Client: What are the sequences?

Consultant: The target is a zinc-binding PAAR domain protein from Duganella, involved in type VI secretion: MKNSKGLGVIRLGDQTTHGGKVISGQPSLKALGKTVAVEGDLTMCPQCKGTFPIQVASSDRHHHGKAVAYDGDKAACGARLISSI

The starting antibody Fv is: VH: QVQLLESGGKLVKPGGSLRLSCAASGFTFSDFQMIWIRQAPGKGLEWISYINADGNKKIYADSLMGRFTISRDNAKNSLYLQMNSLRTEDTAVYYCAREKVIQIGEMYYVFITDHWGQGTLVTVSS VL: DIVMTQSPLSLPVTPGEPASISCRSSQSFLRGGIRLRVEWYLQKPGQSPQLLIYLNSKRFSGVPDRFSGSGSGTDFTLKISRVEAEDAGVYYCMQFSPGKQTFGGGTKVEIK

Backbone model:
Amino acid sequence: MKNSKGLGVIRLGDQTTHGGKVISGQPSLKALGKTVAVEGDLTMCPQCKGTFPIQVASSDRHHHGKAVAYDGDKAACGARLISSI
Amino acid sequence: QVQLLESGGKLVKPGGSLRLSCAASGFTFSDFQMIWIRQAPGKGLEWISYINADGNKKIYADSLMGRFTISRDNAKNSLYLQMNSLRTEDTAVYYCAREKVIQIGEMYYVFITDHWGQGTLVTVSS
Amino acid sequence: DIVMTQSPLSLPVTPGEPASISCRSSQSFLRGGIRLRVEWYLQKPGQSPQLLIYLNSKRFSGVPDRFSGSGSGTDFTLKISRVEAEDAGVYYCMQFSPGKQTFGGGTKVEIK
């Protein structure tokens, strides 16, 4: 599942540019067998020493009113999310 | 039991170089991220540098001006601090410390500095 | 950069009396709207620092319940409800910002 710019969605377990990972997602929304993450879903960041929500600036798709996260979207700590698809 | 033991602190002239070591035991060193902290005589604590568990992410305090390099050898359970172009203001006790992740509730994690070494004294003087 | 300012610098305390240490940050939020997360450390004479409080208010394992942390925004406080002789030392607050850690200047607690 990709957006209009060809960027893949963020899924549970995807990495961040800070060496962190996505640790929550939307159970009812899957892409290639993995749970998709949206705005407000959580990341763990070892560099910034905690848990930080995904902040989506703009999105082509929403799920239950929350913007779906795509490759290059950011966590609150400033890390960029890296799609595995 | 968790142990961290710093070594290599000594008297060095300004402009000199020195490598500090931190030997880790009692835990799986490669699972933990590590930091260096220093304390000038009679002064407070100053964070110096950070390295992640596998050693590919490193961060330094801006005050170091690129003069120090953190590294680790996970096979030897050792953390290092290479200090170059030493100045008198670098005189301090240098501590290594490990950072532990704690899960708070279901989905929240925090990192804490749960163990510190005893420190090693670096003196930079003419 | 965030500056953490502690007060008082020195705090003489009679045993059994309460103590209160203040830590003020130069900013109330970090990038992305993240609230400050403060830790408190005690360095007893001749020893390495030890963690007391993390996440503003949570006691680390083995820390007596006479220690409590509070605060939000720019103002953070460590309280000792009844000071004991073993509580003497220098107390530091510390905050995490993305990629950096910043200590306060320290508060020396002395037992009178």
């Amino acid at each position: 599942m990709k957006n209009s710019k060809g960027l893949g969605v963020i899924r549970l377990g995807d990495q961040t540019t800070h060496g962190g990972k996505v640790i929550s997602g939307q159970p009812s929304l899957k892409a290639l067998g993995k749970t998709v993450a949206v705005e407000g879903d959580l990341t763990m960041c070892p560099q910034c020493k905690g848990t930080f929500p995904i902040q989506v600036a703009s999105s082509d798709r929403h799920h239950h009113g929350k913007a779906v996260a795509y490759d290059g979207d950011k966590a609150a700590c400033g890390a960029r999310l890296i799609s595995s698809i | 039991q968790v142990q961290l033991l710093e070594s290599g602190g000594k008297l060095v002239k300004p402009g000199g170089s020195l490598r500090l070591s931190c030997a880790a035991s009692g835990f799986t060193f490669s699972d933990f991220q590590m930091i260096w902290i220093r304390q000038a005589p009679g002064k407070g604590l100053e964070w110096i540098s950070y390295i992640n568990a596998d050693g590919n992410k490193k961060i330094y305090a801006d005050s170091l001006m690129g003069r120090f390099t953190i590294s680790r050898d996970n096979a030897k359970n050792s953390l290092y601090l290479q200090m170059n172009s030493l100045r008198t203001e670098d005189t301090a006790v240098y501590y290594c410390a490990r950072e532990k992740v704690i899960q708070i509730g279901e989905m929240y994690y925090v990192f804490i500095t749960d163990h510190w070494g005893q420190g090693t004294l670096v003196t930079v003087s003419s | 950069d965030i500056v953490m300012t502690q007060s008082p610098l020195s705090l003489p305390v009679t045993p059994g009396e309460p103590a209160s240490i203040s830590c003020r940050s130069s900013q109330s939020f970090l990038r992305g709207g993240i609230r400050l997360r403060v830790e408190w450390y005690l360095q007893k004479p001749g020893q390495s620092p030890q963690l007391l409080i993390y996440l503003n208010s949570k006691r680390f394992s083995g820390v007596p319940d006479r220690f409590s942390g509070s605060g939000s925004g720019t103002d953070f406080t460590l309280k000792i409800s009844r000071v004991e002789a073993e509580d003497a030392g220098v107390y530091y607050c510390m905050q995490f910002s993305p990629g950096k850690q910043t200590f306060g200047g320290g508060t020396k607690v002395e037992i009178k």

Client: Where is the site?

Consultant: It centers on the target's Met44 to Phe52 stretch, with Thr17, Ile23, Gln55 and Ala76 among its neighbors. Antibody residues are marked VH or VL, numbered sequentially along each chain; unmarked residues are the target's. All structures and binding effects here are model predictions, not experimental findings. Each design is compared with the parent, the best so far.

Client: What happens with VH Tyr108→Phe, VH Tyr109→Gln and VL Arg37→Gly?

Consultant: The design ranks far worse, with no reliable pose. It probably gives up too much: VH Tyr109 packs against Ile23 and Met44, and VL Arg37 hydrogen-bonds to the Cys48 and Lys49 backbone.

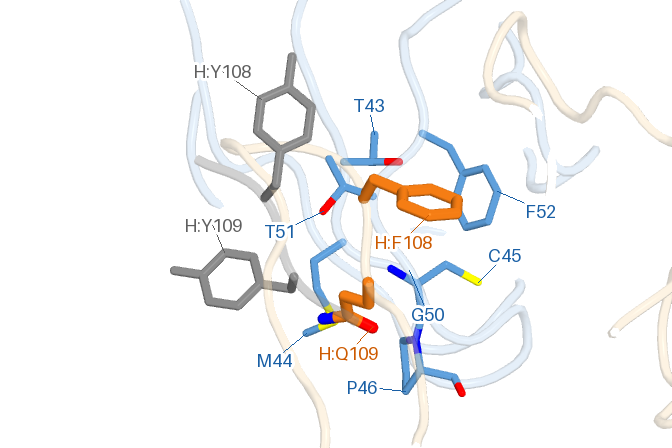
VH Tyr109→Gln and Tyr108→Phe overlaid near Met44 and Thr51, with old side chains gray, new ones orange and target residues blue. Each close-up shows one of several predicted models, with close polar atoms joined by dashes; some don't hold up in repeat predictions, and the text doesn't count them.

Client: And VH Tyr108→Gln with VL Pro98→Trp?

Consultant: Predicted affinity is much lower, and the placement is uncertain. Glutamine may not replace the tyrosine's packing on Leu42 and Thr51, or tryptophan may crowd Cys48 and Cys77, which proline only grazes.

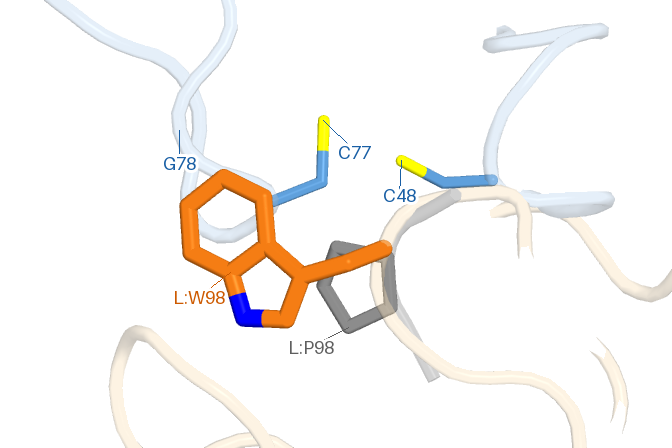
VL Pro98→Trp overlaid near Cys48 and Cys77.

Client: VH Ile59→Phe, VH Val110→Asp and VL Pro98→Arg?

Consultant: It ranks about level. The antibody shifts: VH Phe59 meets Cys48 instead of Gln47, VH Asp110 makes no lasting contact, and VL Arg98 reaches Phe52 and the Lys49 backbone. Lost contacts with Pro46 and Thr17 may offset the gains. The starting design remains the parent.

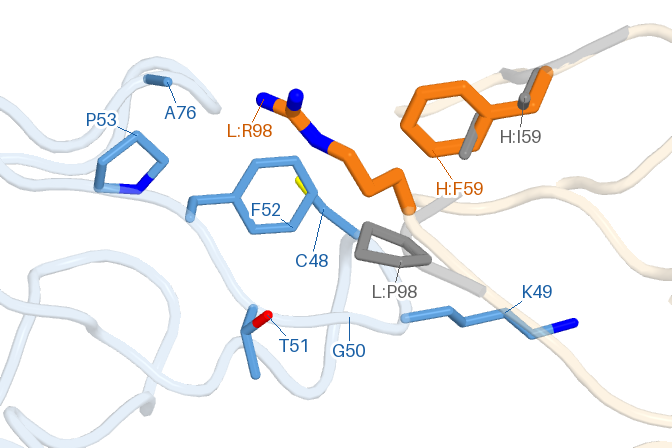
VL Pro98→Arg and VH Ile59→Phe near Cys48, Lys49 and Phe52.

Client: VH Lys57→Gln with VH Tyr109→Phe?

Consultant: This is predicted to bind better and becomes the parent. In CDR-H2, VH Gln57 trades a bond to the Thr17 backbone for packing on His18 and a hydrogen bond to Gln47. In CDR-H3, VH Phe109 keeps the tyrosine's packing and Thr51 backbone bonds, so the hydroxyl seems dispensable. Either substitution could supply the gain.

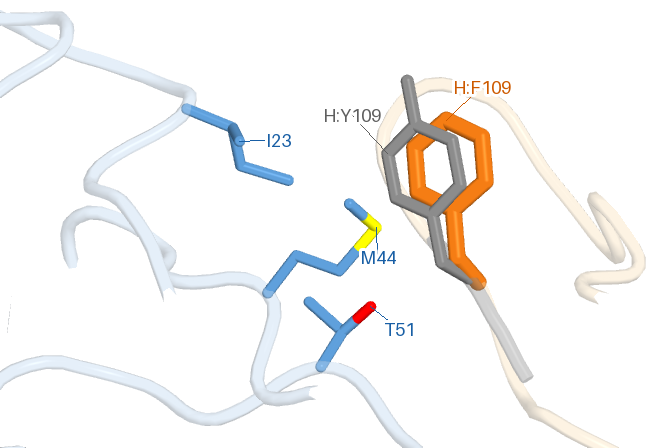
VH Tyr109→Phe beside Ile23, Met44 and Thr51.

Client: VH Tyr108→Leu with VL Gly32→His?

Consultant: That design ranks lower. VL His32 adds contacts with Gln55 and Ala76, but VH Leu108 lets go of Leu42 and Thr51. VH Phe109 also loses its Thr51 bonds and VH Gln57 its Gln47 bond, which may outweigh the additions.

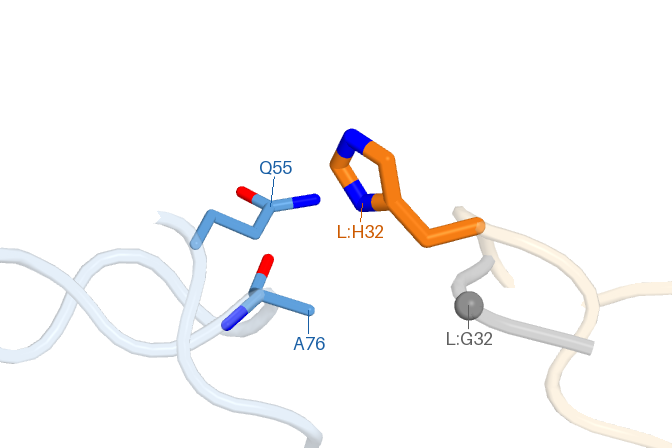
VL Gly32→His beside Gln55 and Ala76.

Client: VH Phe111→Trp, VH Ile112→Val and VL Gly32→His?

Consultant: Predicted affinity is much higher, making this the parent. VH Trp111 keeps the backbone bond to Lys49 and extends the packing from Pro46 and Lys49 onto Met44, Cys45 and Gly50. The larger ring plausibly covers this patch more fully. VL His32 adds packing on Ala76, while position 112 stays clear of the target. The substitutions' separate shares are unknown.

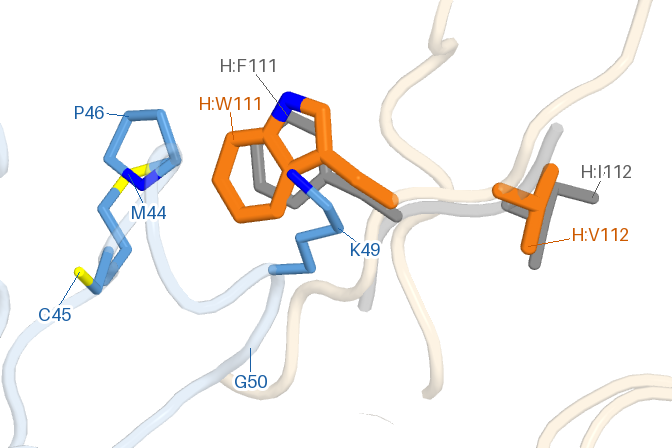
VH Phe111→Trp and Ile112→Val near Met44, Pro46 and Lys49.

Client: VH Phe109→Asn, VL Ile34→Arg and VL Phe96→Ile?

Consultant: It is predicted to bind far worse. VH Asn109 keeps the Thr51 backbone bonds but leaves Ile23 and Met44, and VL Arg34 loses the packing on Phe52. Polar side chains seem ill suited to these nonpolar surfaces. VL Ile96 still meets Lys49.

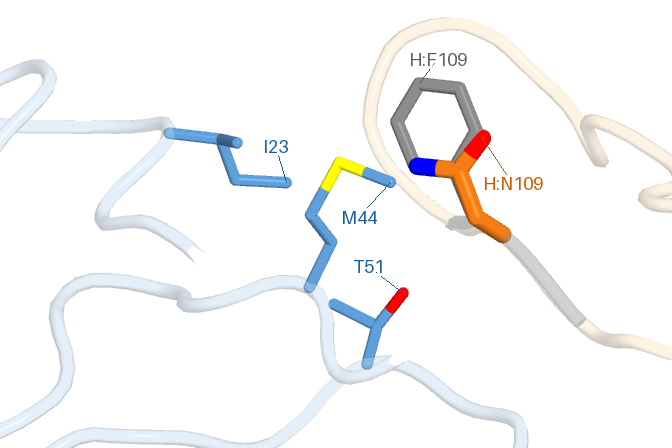
VH Phe109→Asn near Ile23, Met44 and Thr51.

Client: VH Lys58→Ile with VL Gln101→Met?

Consultant: The ranking is essentially unchanged, so the parent stays. Neither residue at VH 58 holds a target contact, and methionine lies against Lys49 as glutamine does.

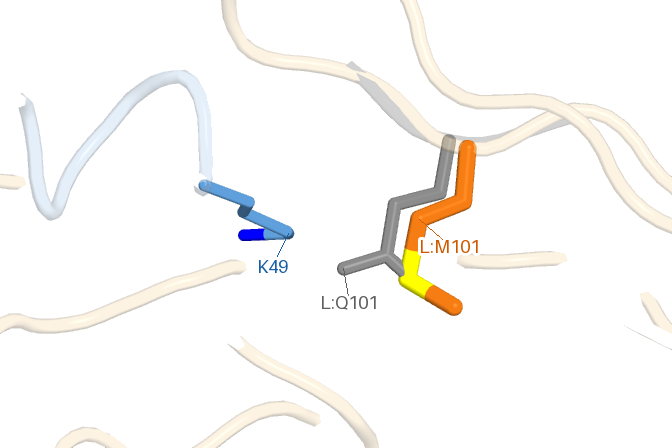
VL Gln101→Met beside Lys49.

Client: VH Glu99→Arg, VH Trp111→Pro and VL Gly99→Glu?

Consultant: This ranks far lower, without a dependable pose. Arginine puts a positive charge where glutamate forms a salt bridge with Lys49. Proline removes both the large ring and the backbone NH available for hydrogen bonding. Either could be costly.

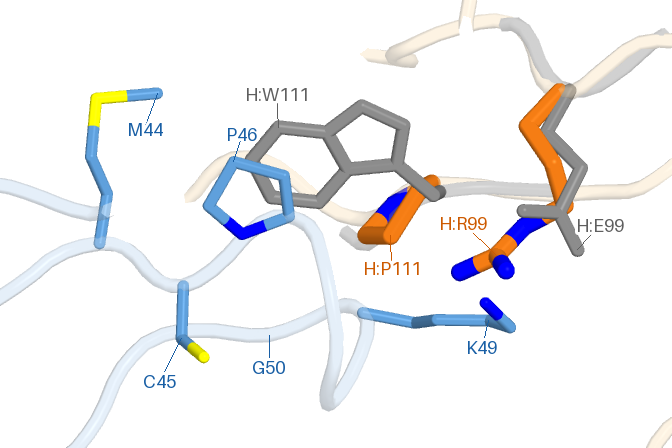
VH Trp111→Pro and Glu99→Arg overlaid near Pro46 and Lys49.

Client: VH Trp111→Phe, VL His32→Gly and VL Ile34→Gly?

Consultant: Predicted affinity falls sharply. VH Phe111 misses Met44, Cys45 and Gly50, while the CDR-L1 glycines give up the Gln55 bond and the packing on Phe52 and Ala76. Lost surface coverage is a likely cause.

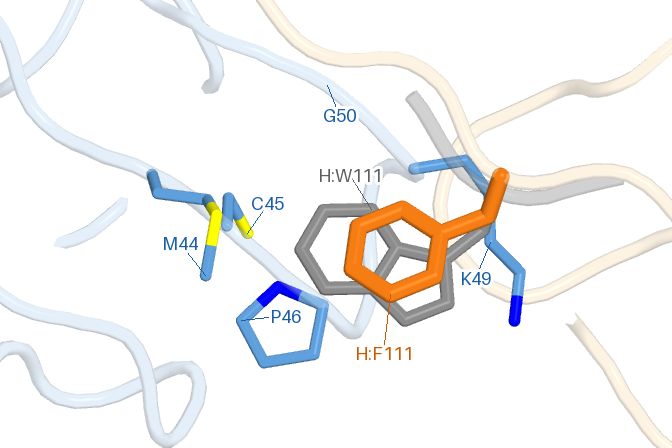
VH Trp111→Phe near Met44, Cys45 and Gly50.

Client: VH Ala53→Thr with VH Tyr108→Leu?

Consultant: It ranks about the same and is not carried forward. VH Thr53 stays off the target. VH Leu108 only brushes Thr51, but VH Met107 gains a backbone bond there. Tyrosine therefore seems optional in this parent.

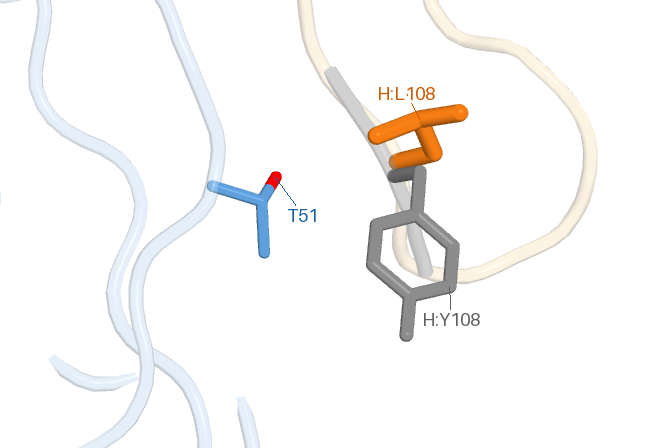
VH Tyr108→Leu beside Thr51.

Client: VH Gln33→Leu, VH Tyr108→Arg and VH Phe109→His?

Consultant: The design ranks much worse, and its position is unresolved. Leucine cannot make glutamine's hydrogen bond to the Pro46 backbone, and the more polar histidine may suit Ile23 and Met44 poorly.

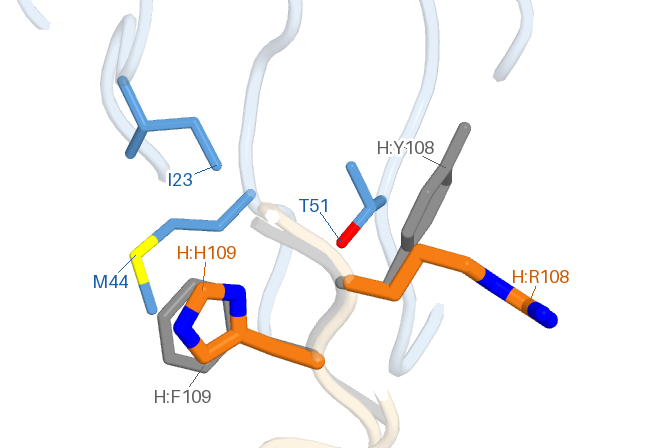
VH Phe109→His and Tyr108→Arg near Ile23, Met44 and Thr51.

Client: VH Tyr50→Leu, VH Trp111→Arg and VL Gly99→Thr?

Consultant: Predicted affinity is far lower, with no trustworthy pose. The rings that cover Gln47 and the Met44 patch are both gone, and Lys49 may repel the arginine.

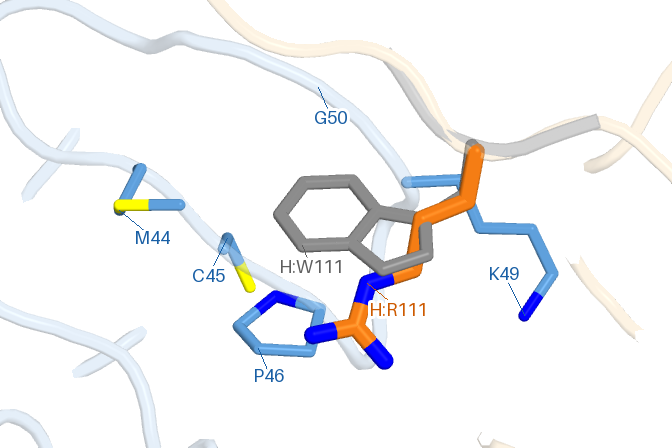
VH Trp111→Arg overlaid near Met44, Pro46 and Lys49.

Client: VH Ile59→Tyr, VH Phe109→Leu and VL Arg37→Lys?

Consultant: This is predicted to bind worse. VH Tyr59 gains a hydrogen bond to Gln47 as VH Gln57 loses one. VH Leu109 reaches Met44 but not Ile23. VL Lys37 drops the bonds to the Cys48 and Lys49 backbone, suggesting that charge alone cannot replace arginine's branched hydrogen-bond donor.

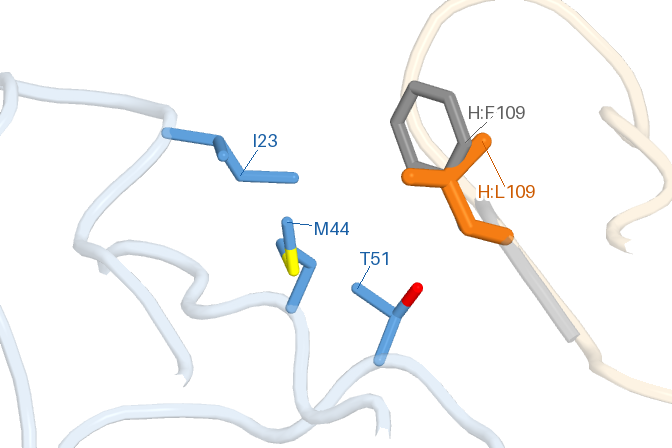
VH Phe109→Leu near Ile23, Met44 and Thr51.

Client: VH Phe109→Gly with VL Phe96→Met?

Consultant: It ranks far lower. VL Met96 still packs on Lys49, but VH Gly109 abandons Ile23 and Met44 and retains only part of the Thr51 bonding. The missing ring is the likelier cause.

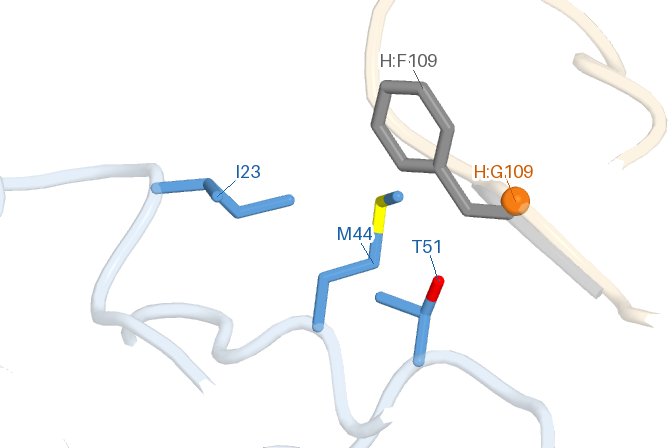
VH Phe109→Gly near Ile23, Met44 and Thr51.

Client: VL Ile34→Leu with VL Pro98→Glu?

Consultant: Predicted affinity hardly moves, and the parent stays. Leucine, similarly nonpolar, preserves the packing on Phe52 and Ala76. Looser contact with Cys48 and loss of the VH Gln57 bond to Gln47 appear tolerable.

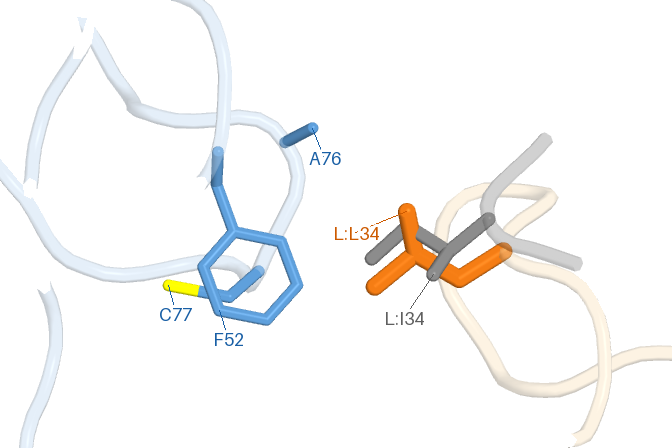
VL Ile34→Leu beside Phe52, Ala76 and Cys77.

Client: VH Glu99→Gln with VL Arg37→Ile?

Consultant: It is predicted to bind much worse, and no convincing pose emerges. Neutral glutamine cannot form the Lys49 salt bridge, and isoleucine's side chain cannot hydrogen-bond to the target backbone. Both losses may matter.

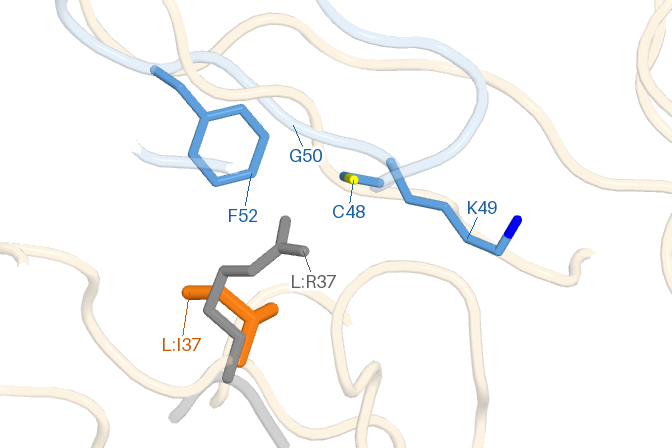
VL Arg37→Ile overlaid near Cys48 and Lys49.

Client: VH Tyr50→Ser with VH Ile59→Leu?

Consultant: That ranks worse. VH Leu59 still packs against Gln47, whereas the small VH Ser50 no longer does, probably explaining the decline.

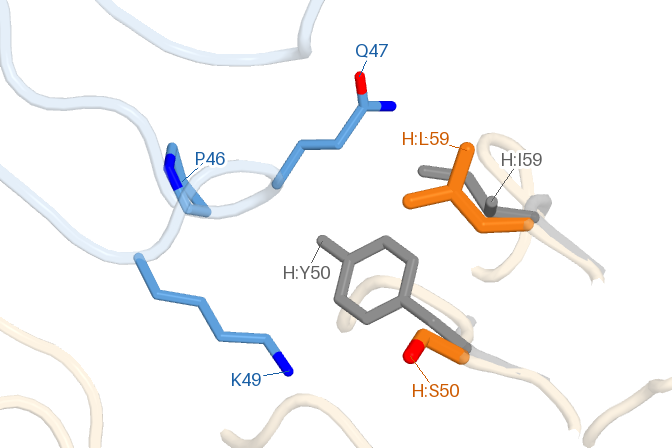
VH Tyr50→Ser and Ile59→Leu near Pro46, Gln47 and Lys49.

Client: Which design is best overall?

Consultant: The one carrying VH Lys57→Gln, Tyr109→Phe, Phe111→Trp and Ile112→Val, plus VL Gly32→His. It ranks far better than the start, with a confidently predicted interface: VH: QVQLLESGGKLVKPGGSLRLSCAASGFTFSDFQMIWIRQAPGKGLEWISYINADGNQKIYADSLMGRFTISRDNAKNSLYLQMNSLRTEDTAVYYCAREKVIQIGEMYFVWVTDHWGQGTLVTVSS VL: DIVMTQSPLSLPVTPGEPASISCRSSQSFLRHGIRLRVEWYLQKPGQSPQLLIYLNSKRFSGVPDRFSGSGSGTDFTLKISRVEAEDAGVYYCMQFSPGKQTFGGGTKVEIK

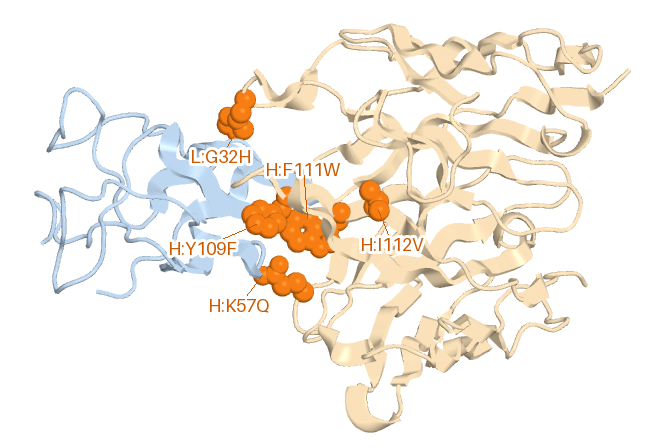
The final complex, target pale blue and antibody pale orange, with changed side chains as orange spheres.

Client: What does this target want from a binder?

Consultant: With the caution that substitutions come in groups, the predictions favor aromatic rings in CDR-H3: phenylalanine at VH 109 over Ile23 and Met44, and tryptophan at VH 111 across Met44 to Gly50, with backbone bonds to Thr51 and Lys49. They favor an acid at VH 99 for Lys49 and arginine at VL 37 for the nearby backbone.

Around that core, they favor VH Gln33 at Pro46, VH Tyr50 and Gln57 at Gln47, VL His32 at Ala76, and isoleucine or leucine at VL 34 against Phe52. They disfavor small or polar replacements for the hydrophobic contacts, and removing or reversing the charge facing Lys49.